A helical patch on the thermoresistant gluconokinase of Escherichia coli posed a mixed chemical problem. Phenylalanine rings and a valine lay among acidic and neutral polar side chains, so a partner had to cover nonpolar surface while accommodating groups that are costly to remove from water. The candidate was a helical minibinder of 77 residues. All structures and binding outcomes described here were computed predictions, and none was measured by experiment.

Target sequence: STTNHDHHIYVLMGVSGSGKSAVASEVAHQLHAAFLDGDFLHPRRNIEKMASGEPLNDDDRKPWLQALNDAAFAMQRTNKVSLIVCSALKKHYRDLLREGNPNLSFIYLKGDFDVIESRLKARKGHFFKTQMLVTQFETLQEPGADETDVLVVDIDQPLEGVVASTIEVIKKGK

Starting binder sequence: NNEELQDFFDQLMDLTRRVMRGDGESIDKLEEEVDEMMEMIEEFFAEGGLSPDQYEDLVIAREILAVLRRILRKRRQ

The predicted pose of the binder on its target:
């Protein structure tokens, strides 16, 4: 086995607008952790499909999620802490990331609709962003009690607080 | 008129927040409100006189309401 059980992979998950990238980037900086934005591993065909305005389906996502699974495995070989950004809204997506990665956990950046929606109010295109957000929450299959590898971080606080809470769960949880 | 449309959009945002909160309000009542607002959108289209921005906003509003209806139906199950 090439799994290093002292090394850990954390997938920052949550809806668009929850701050995944900003939180992951700052946490990785403070912990000197490896960092990967999961969007970079989309195959070319997915990038082209999204650029055309067409939404991805689960068949489109499967090879992407498999690539992320492989990346997580590779990262943990040489990095004590690795952070991957991926919305991972459906349980099935999370299960694909888990396969063969016993040292992988999720950090769920959890915020109520009202919290995230209030952060969108000051921008042009408010109704379009509201539509996107409602759809994201509809898609989200919130981790339940059967997903014991999910660490919850509340985003209803300033960015610095979310970063501190994320670091705290990483230091305490595995 | 513009006042009527603004009141509609304020009501839409209020309904959206109430549905998304999920704080024990009657599913039947919320579905009724979704259906009523769907009807109001069709009335606005039938009346005409909408700017391109108003038209686009009403199309988006219809999509939001469709998502809210799906959410409420899932909660019944």
């Amino acid at each position: 086995s090439t799994t290093n059980h002292d090394h850990h992979i954390y997938v920052l998950m949550g809806v668009s607008g929850s701050g995944k990238s900003a939180v992951a980037s700052e946490v990785a900086h403070q912990l000197h952790a490896a960092f990967l934005d999961g969007d970079f591993l989309h195959p070319r065909r997915n990038i082209e499909k999204m650029a055309s305005g067409e939404p991805l389906n689960d068949d489109d996502r499967k090879p992407w999620l498999q690539a992320l699974n492989d990346a997580a495995f590779a990262m943990q070989r040489t990095n004590k802490v690795s952070l991957i950004v991926c919305s991972a809204l459906k349980k099935h997506y999370r299960d694909l990331l888990r396969e063969g990665n016993p040292n992988l956990s999720f950090i769920y950046l959890k915020g109520d609709f009202d919290v995230i929606e209030s952060r969108l109010k000051a921008r042009k295109g408010h109704f379009f962003k509201t539509q996107m957000l409602v759809t994201q929450f509809e898609t989200l299959q919130e981790p339940g009690a059967d997903e014991t590898d999910v660490l919850v971080v509340d985003i209803d606080q300033p960015l610095e607080g979310v970063v501190a809470s994320t670091i705290e769960v990483i230091k305490k949880g595995k | 008129n513009n006042e009527e449309l603004q009141d509609f959009f304020d009501q839409l945002m209020d309904l959206t927040r109430r549905v998304m909160r999920g704080d024990g309000e009657s599913i039947d009542k919320l579905e009724e409100e979704v259906d009523e607002m769907m009807e109001m959108i069709e009335e606005f289209f039938a009346e005409g006189g909408l700017s391109p921005d108003q038209y686009e906003d009403l199309v988006i509003a219809r999509e939001i309401l469709a998502v809210l209806r799906r959410i409420l139906r899932k909660r019944r199950q």

The binder met the site with two helices. On helix 1, F9, M13, T16 and M20 lay along a stretch that included target F113, F127 and F137, while R17 and R21 formed salt bridges with target E117 and D114, respectively. Helix 3, from D57 to I71, ran from target F127 and F128 past Q131 and V134 to E138. In each round, mutations were made in the best binder so far, called the reference, and judged against it.

## Round 1: F9→L and E63→T

Together, F9→L in helix 1 and E63→T in helix 3 were predicted to be neutral. Leucine rested against target F127 as the phenylalanine had, and threonine took over the glutamate's contact with target Q131. Elsewhere, binder K74 gained a salt bridge with target E138. The preserved contacts suggested that position 9 did not strictly need an aromatic ring, nor position 63 an acid, although opposing effects could have cancelled. The starting design remained the reference.

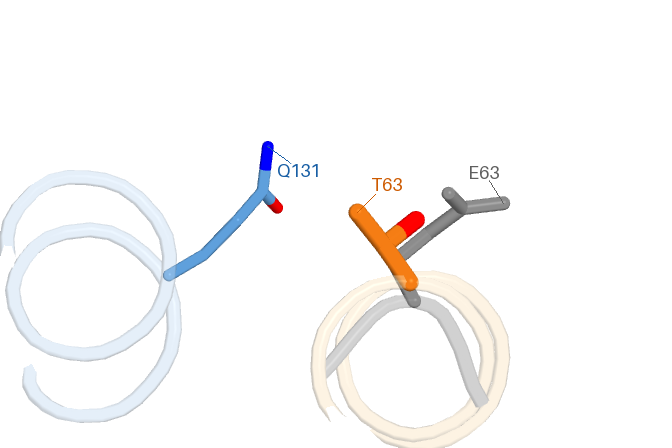
The E63→T mutation beside target Q131, with the old side chain in gray, the new one in orange and target residues in blue. In every panel, a dashed line is a polar contact in that particular model; the description keeps to bonds found in a majority of the models.

## Round 2: F9→I, R21→N and I60→L

The combination of F9→I, R21→N and I60→L was predicted to weaken binding. In the reference, binder F9 and I60 approached target F127 from different helices, I60 also touched target F128, and R21 paired with target D114. The mutant could not be placed reliably on the target, so its contacts were unknown. Asparagine could not have supplied arginine's charge, and the reshaped nonpolar side chains may have fitted the rings less well, but no single cause could be assigned. The mutations were dropped.

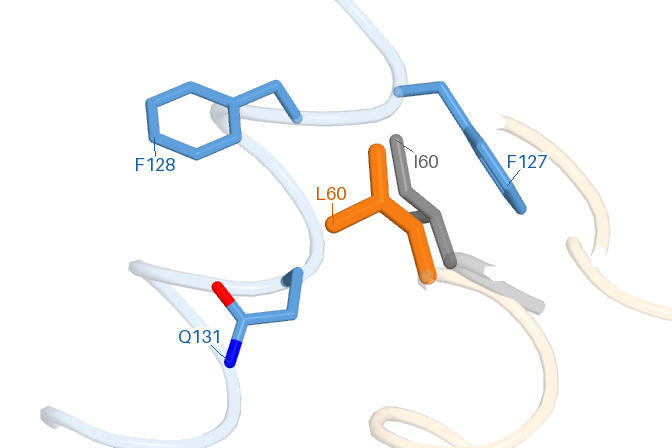
The I60→L mutation with target F127, F128 and Q131.

## Round 3: T16→W and I71→W

With T16→W in helix 1 and I71→W in helix 3, the design was predicted to bind far worse. Binder T16 had lain against target F113, and I71 against target E138. No trustworthy arrangement of the new complex emerged. A plausible inference was that one or both bulky indole rings lacked room where smaller side chains already reached the target. The reference was unchanged.

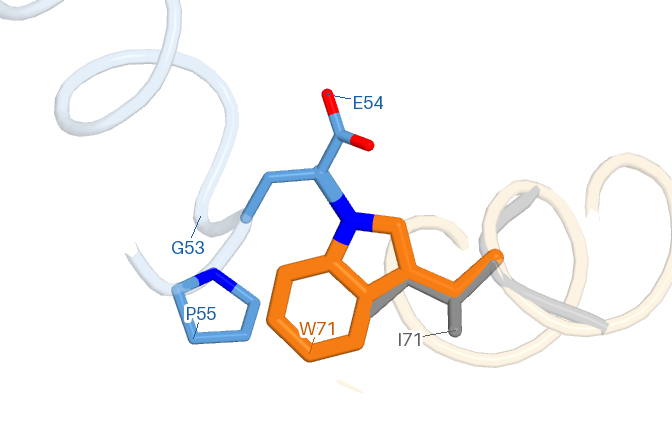
The I71→W mutation, with the old binder superimposed on the new pose and target G53, E54 and P55 drawn.

## Round 4: E63→K and V67→T

The helix 3 mutations E63→K and V67→T were predicted to improve binding. Their partners stayed the same: binder K63 lay against target Q131, and T67 against target V134 and E138. Exchanging an acid for a base may have suited a site rich in carboxylates. Threonine kept valine's branched shape but replaced a methyl group with a hydroxyl, perhaps a better match for the boundary between a nonpolar and a charged residue. Neither mutation was tested alone, and both passed into the new reference.

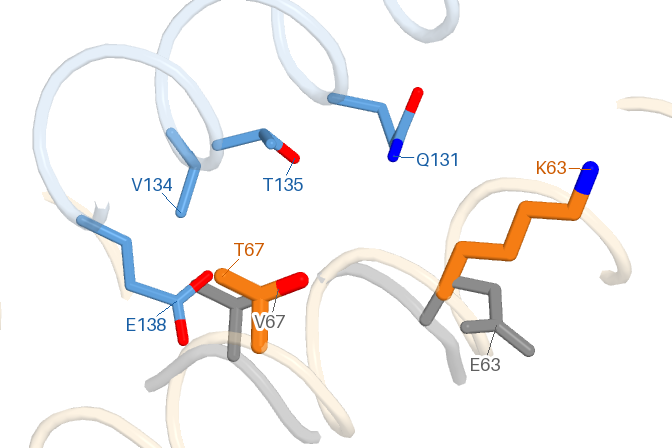
The V67→T and E63→K mutations with target Q131, V134, T135 and E138.

## Round 5: D7→R, R17→H and D57→N

Introducing D7→R, R17→H and D57→N was predicted to strengthen binding greatly. On helix 1, R17 had touched target D114 and formed a salt bridge with target E117. Histidine instead lay against target F113 and hydrogen-bonded to E117, its compact ring offering both a flat surface and a polar edge. On helix 3, N57 kept the aspartate's contact with target F127, where a neutral amide was probably easier to shield from water.

Binder position 7 had no persistent contact before or after, although its charge reversal could have acted at a distance on the acidic site. The gain belonged to the three mutations jointly, and all were carried forward.

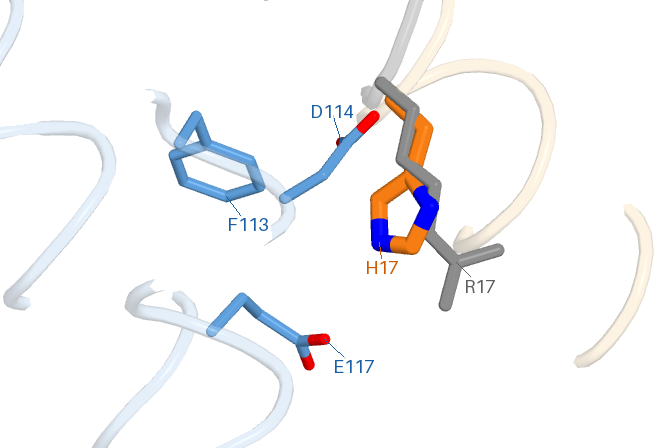
The R17→H mutation with target F113, D114 and E117.

## Round 6: E4→D, E39→K and T67→I

The set E4→D, E39→K and T67→I was predicted to impair binding. Binder positions 4 and 39, in helices 1 and 2, made no lasting contact with the target in either form. Isoleucine at 67 retained target V134 and E138 and also reached T135. Binder D53 gained a salt bridge with target K124, while I60 lost touch with target Q131. The larger side chain at 67 may have nudged helix 3 out of place, and the added contacts evidently did not compensate. The reference stood.

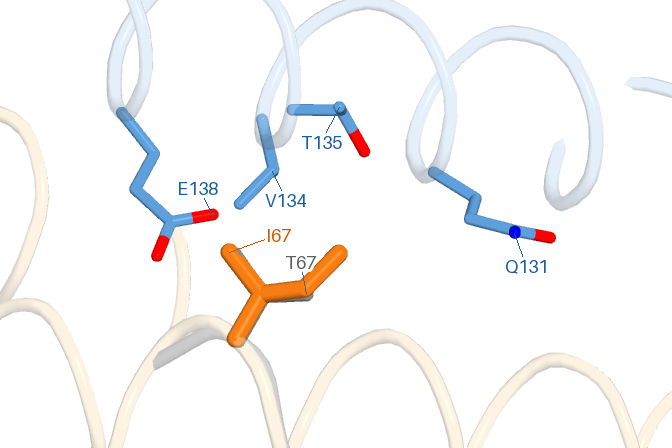
The T67→I mutation with target Q131, V134, T135 and E138.

## Round 7: H17→R, I60→Y and T67→Y

A design carrying H17→R, I60→Y and T67→Y was predicted to bind much worse. Its placement was too uncertain for new contacts to be read. The mutations removed the histidine that had engaged target F113 and E117, and put large phenolic rings where binder I60 had met target F127, F128 and Q131 and where T67 had met target V134 and E138. Crowding along helix 3 was a reasonable suspicion, but could not be separated from the reversion at 17. None of the mutations was kept.

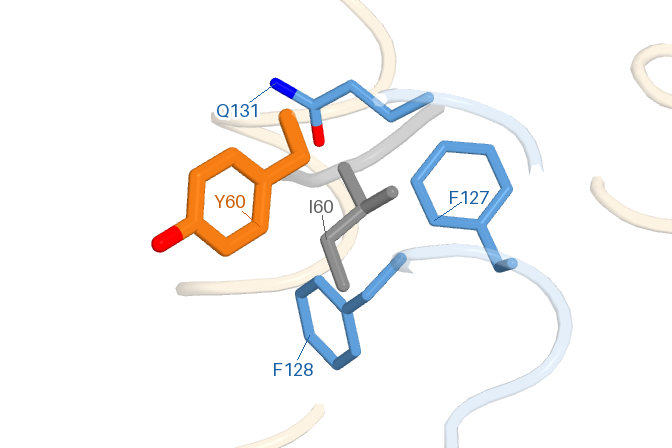
The I60→Y mutation with target F127, F128 and Q131.

## Round 8: E36→V, A46→E and T67→I

Combining E36→V and A46→E with T67→I was predicted to be strongly deleterious. Neither helix 2 position, 36 or 46, engaged the target consistently. Binder I67 still touched target V134 and E138, but I60 again lost target Q131, and R70 no longer packed against target E138. The repeated loss at I60 added to the suspicion that isoleucine at 67 disturbed the seating of helix 3. The contacts did not clearly explain why the penalty exceeded that of round 6, and the helix 2 mutations may have contributed. The reference was retained.

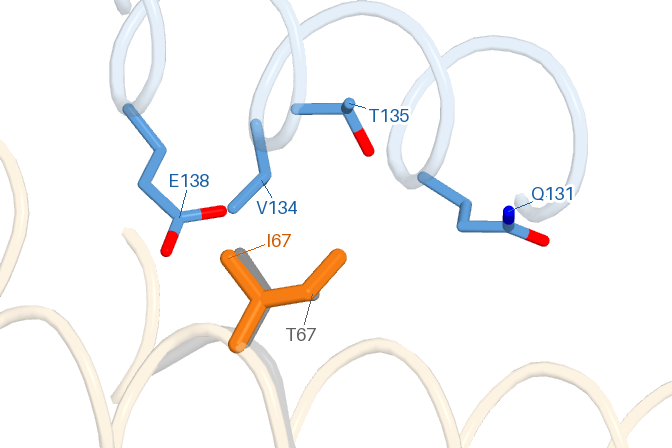
The T67→I mutation beside target Q131, V134, T135 and E138.

## Round 9: N57→D and T67→D

The pair N57→D and T67→D was predicted to weaken binding severely. Binder D57 still lay against target F127. D67 touched target V134 and hydrogen-bonded to T135, but its carboxylate sat close to that of target E138. Binder R70 lost its salt bridge with E138 and I60 lost target F128, although K74 gained a hydrogen bond to the E138 backbone. Repulsion at 67, possibly compounded by the restored charge at 57, seemed to outweigh the new hydrogen bonds. Both mutations were discarded.

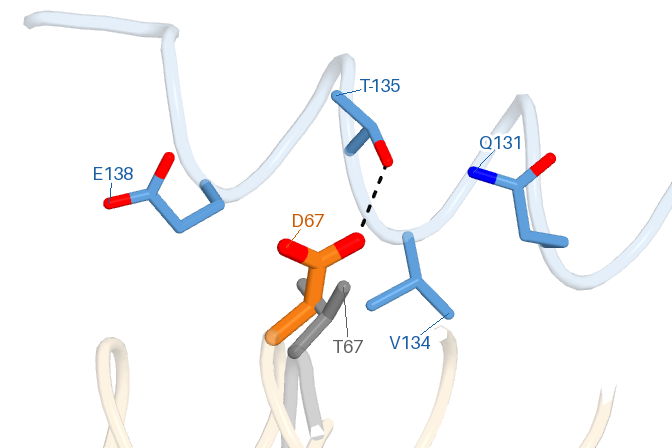
The T67→D mutation with target Q131, V134, T135 and E138.

## Round 10: T16→F, H17→V and I60→Y

Taken together, T16→F, H17→V and I60→Y were predicted to impair binding greatly. The complex had no dependable geometry, leaving only the former contacts as a guide. Binder T16 and H17 had both met target F113, and valine could not have reproduced the histidine's hydrogen bond to target E117. As in rounds 3 and 7, an aromatic ring at 16 or 60 may have been too large to fit against the target's phenylalanines, though neither position was varied alone. The reference stayed as it was.

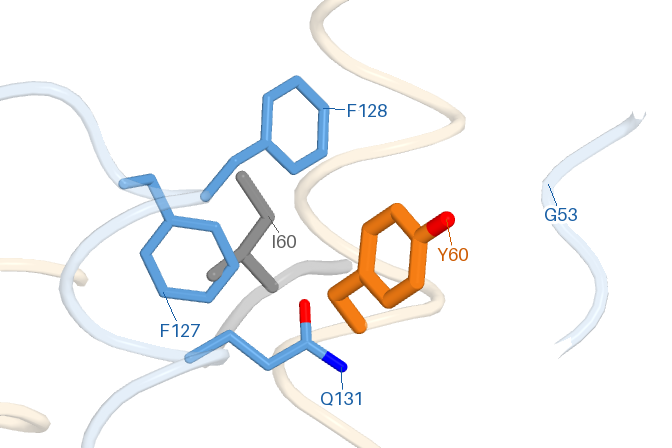
The I60→Y mutation with target G53, F127, F128 and Q131.

## Round 11: L68→V

The single mutation L68→V in helix 3 was predicted to leave binding essentially unchanged. Both side chains only grazed target V134, so shortening the leucine probably cost little. Binder D53 gained a salt bridge with target K124, and K74 a hydrogen bond to the backbone of target E138, without evident benefit. The reference kept its leucine.

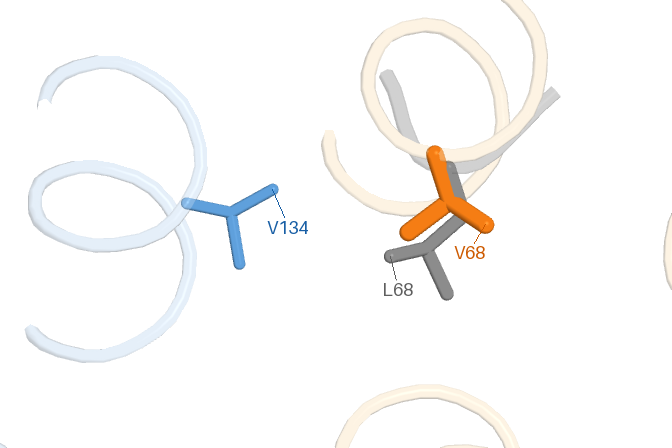
The L68→V mutation with target V134.

## Round 12: D53→R

On its own, D53→R in helix 3 was predicted to be highly deleterious. Binder D53 had no stable target contact in the reference, and the mutant could not be positioned with confidence, so the contacts did not explain the result. D53 had, however, paired with target K124 in rounds 6 and 11, which raised the possibility that arginine was repelled by that lysine. The aspartate was retained.

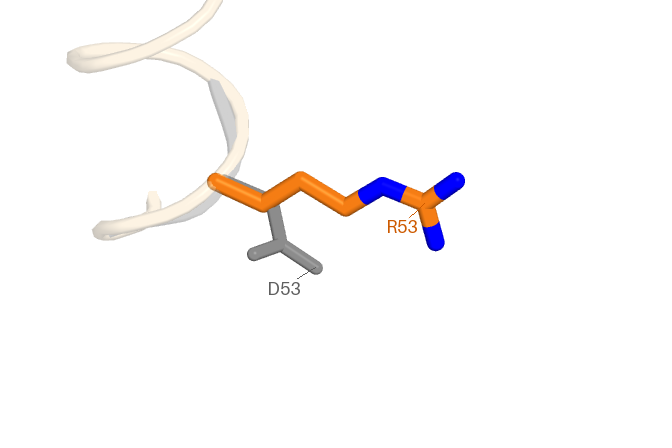
The D53→R mutation, with the old binder superimposed on the new pose and no target residue near enough to be drawn.

## Round 13: R70→K

The R70→K mutation in helix 3 was predicted to improve binding slightly. Lysine stayed against target E138 but lacked the arginine's salt bridge, while binder K74, a helical turn away, gained a hydrogen bond to the backbone of that glutamate. The slimmer side chain may have let K74 settle closer while preserving the local positive charge. This design became the reference.

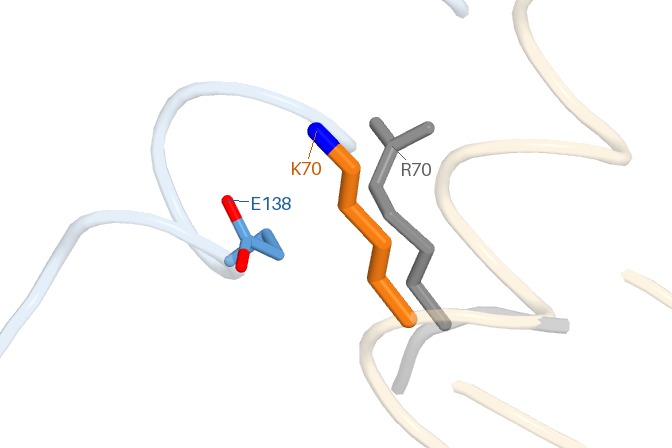
The R70→K mutation with target E138.

## Round 14: Q6→E, V59→H and R73→A

With Q6→E in helix 1 and V59→H and R73→A in helix 3, the design was predicted to bind about as well as the reference. None of these positions held a regular target contact before or after. Elsewhere, binder H17 lost its packing and hydrogen bond with target E117 but reached D114, M13 lost target H126, and D53 paired with target K124. These shifts may have offset one another, or each may have mattered little. The mutations were not adopted.

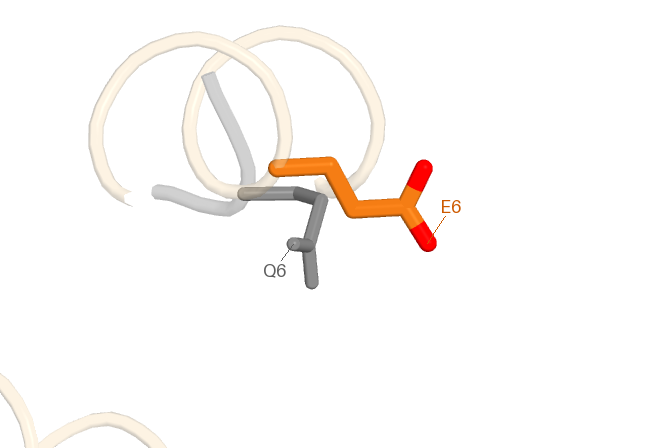
The Q6→E mutation, with no target residue near enough to be drawn.

## The final design and the site's preferences

The best design was that of round 13, which carried D7→R, R17→H, D57→N, E63→K, V67→T and R70→K. It was predicted to bind far better than the starting design.

Final binder sequence: NNEELQRFFDQLMDLTHRVMRGDGESIDKLEEEVDEMMEMIEEFFAEGGLSPDQYENLVIARKILATLRKILRKRRQ

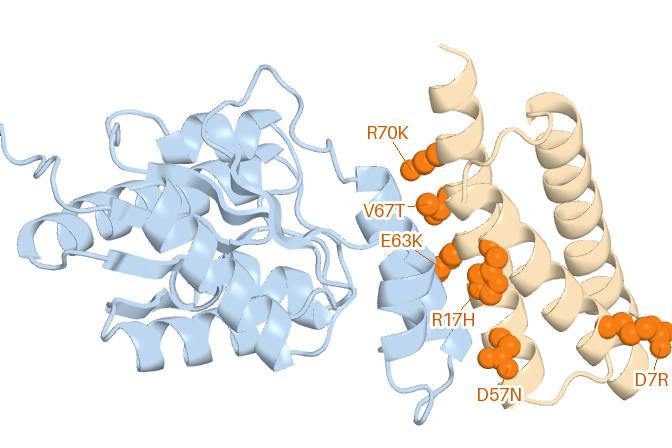
The whole final complex, with the target in pale blue, the binder in pale orange and the side chains that differ from the start as orange spheres.

The predictions favored a nonpolar core of modest bulk. Binder F9, M13 and I60 gathered around target F127, T16 and M20 covered target F113, and M20 extended to target V134 and F137. Binder I64 met target T130 and Q131, and I71 met target E138. Leucine appeared tolerable at 9, while M13, M20 and I64 were never varied.

Around that core, the favored binder residues were histidine at 17 beside target F113 and E117, a neutral amide at 57, lysine at 63, and a small, uncharged threonine at 67. These preferences all came from combined mutations. Near target E138, lysine was slightly preferred to arginine at 70, and binder K74 supplied a salt bridge and a backbone hydrogen bond.

The predictions disfavored designs with aromatic rings at binder positions 16, 60 or 71, or with a larger or acidic residue at 67, again always in combination. Arginine at 53 was disfavored on its own. Overall, they favored compact side chains against the target's rings and less negative charge near its carboxylates, with the value of a positive charge depending on where it sat.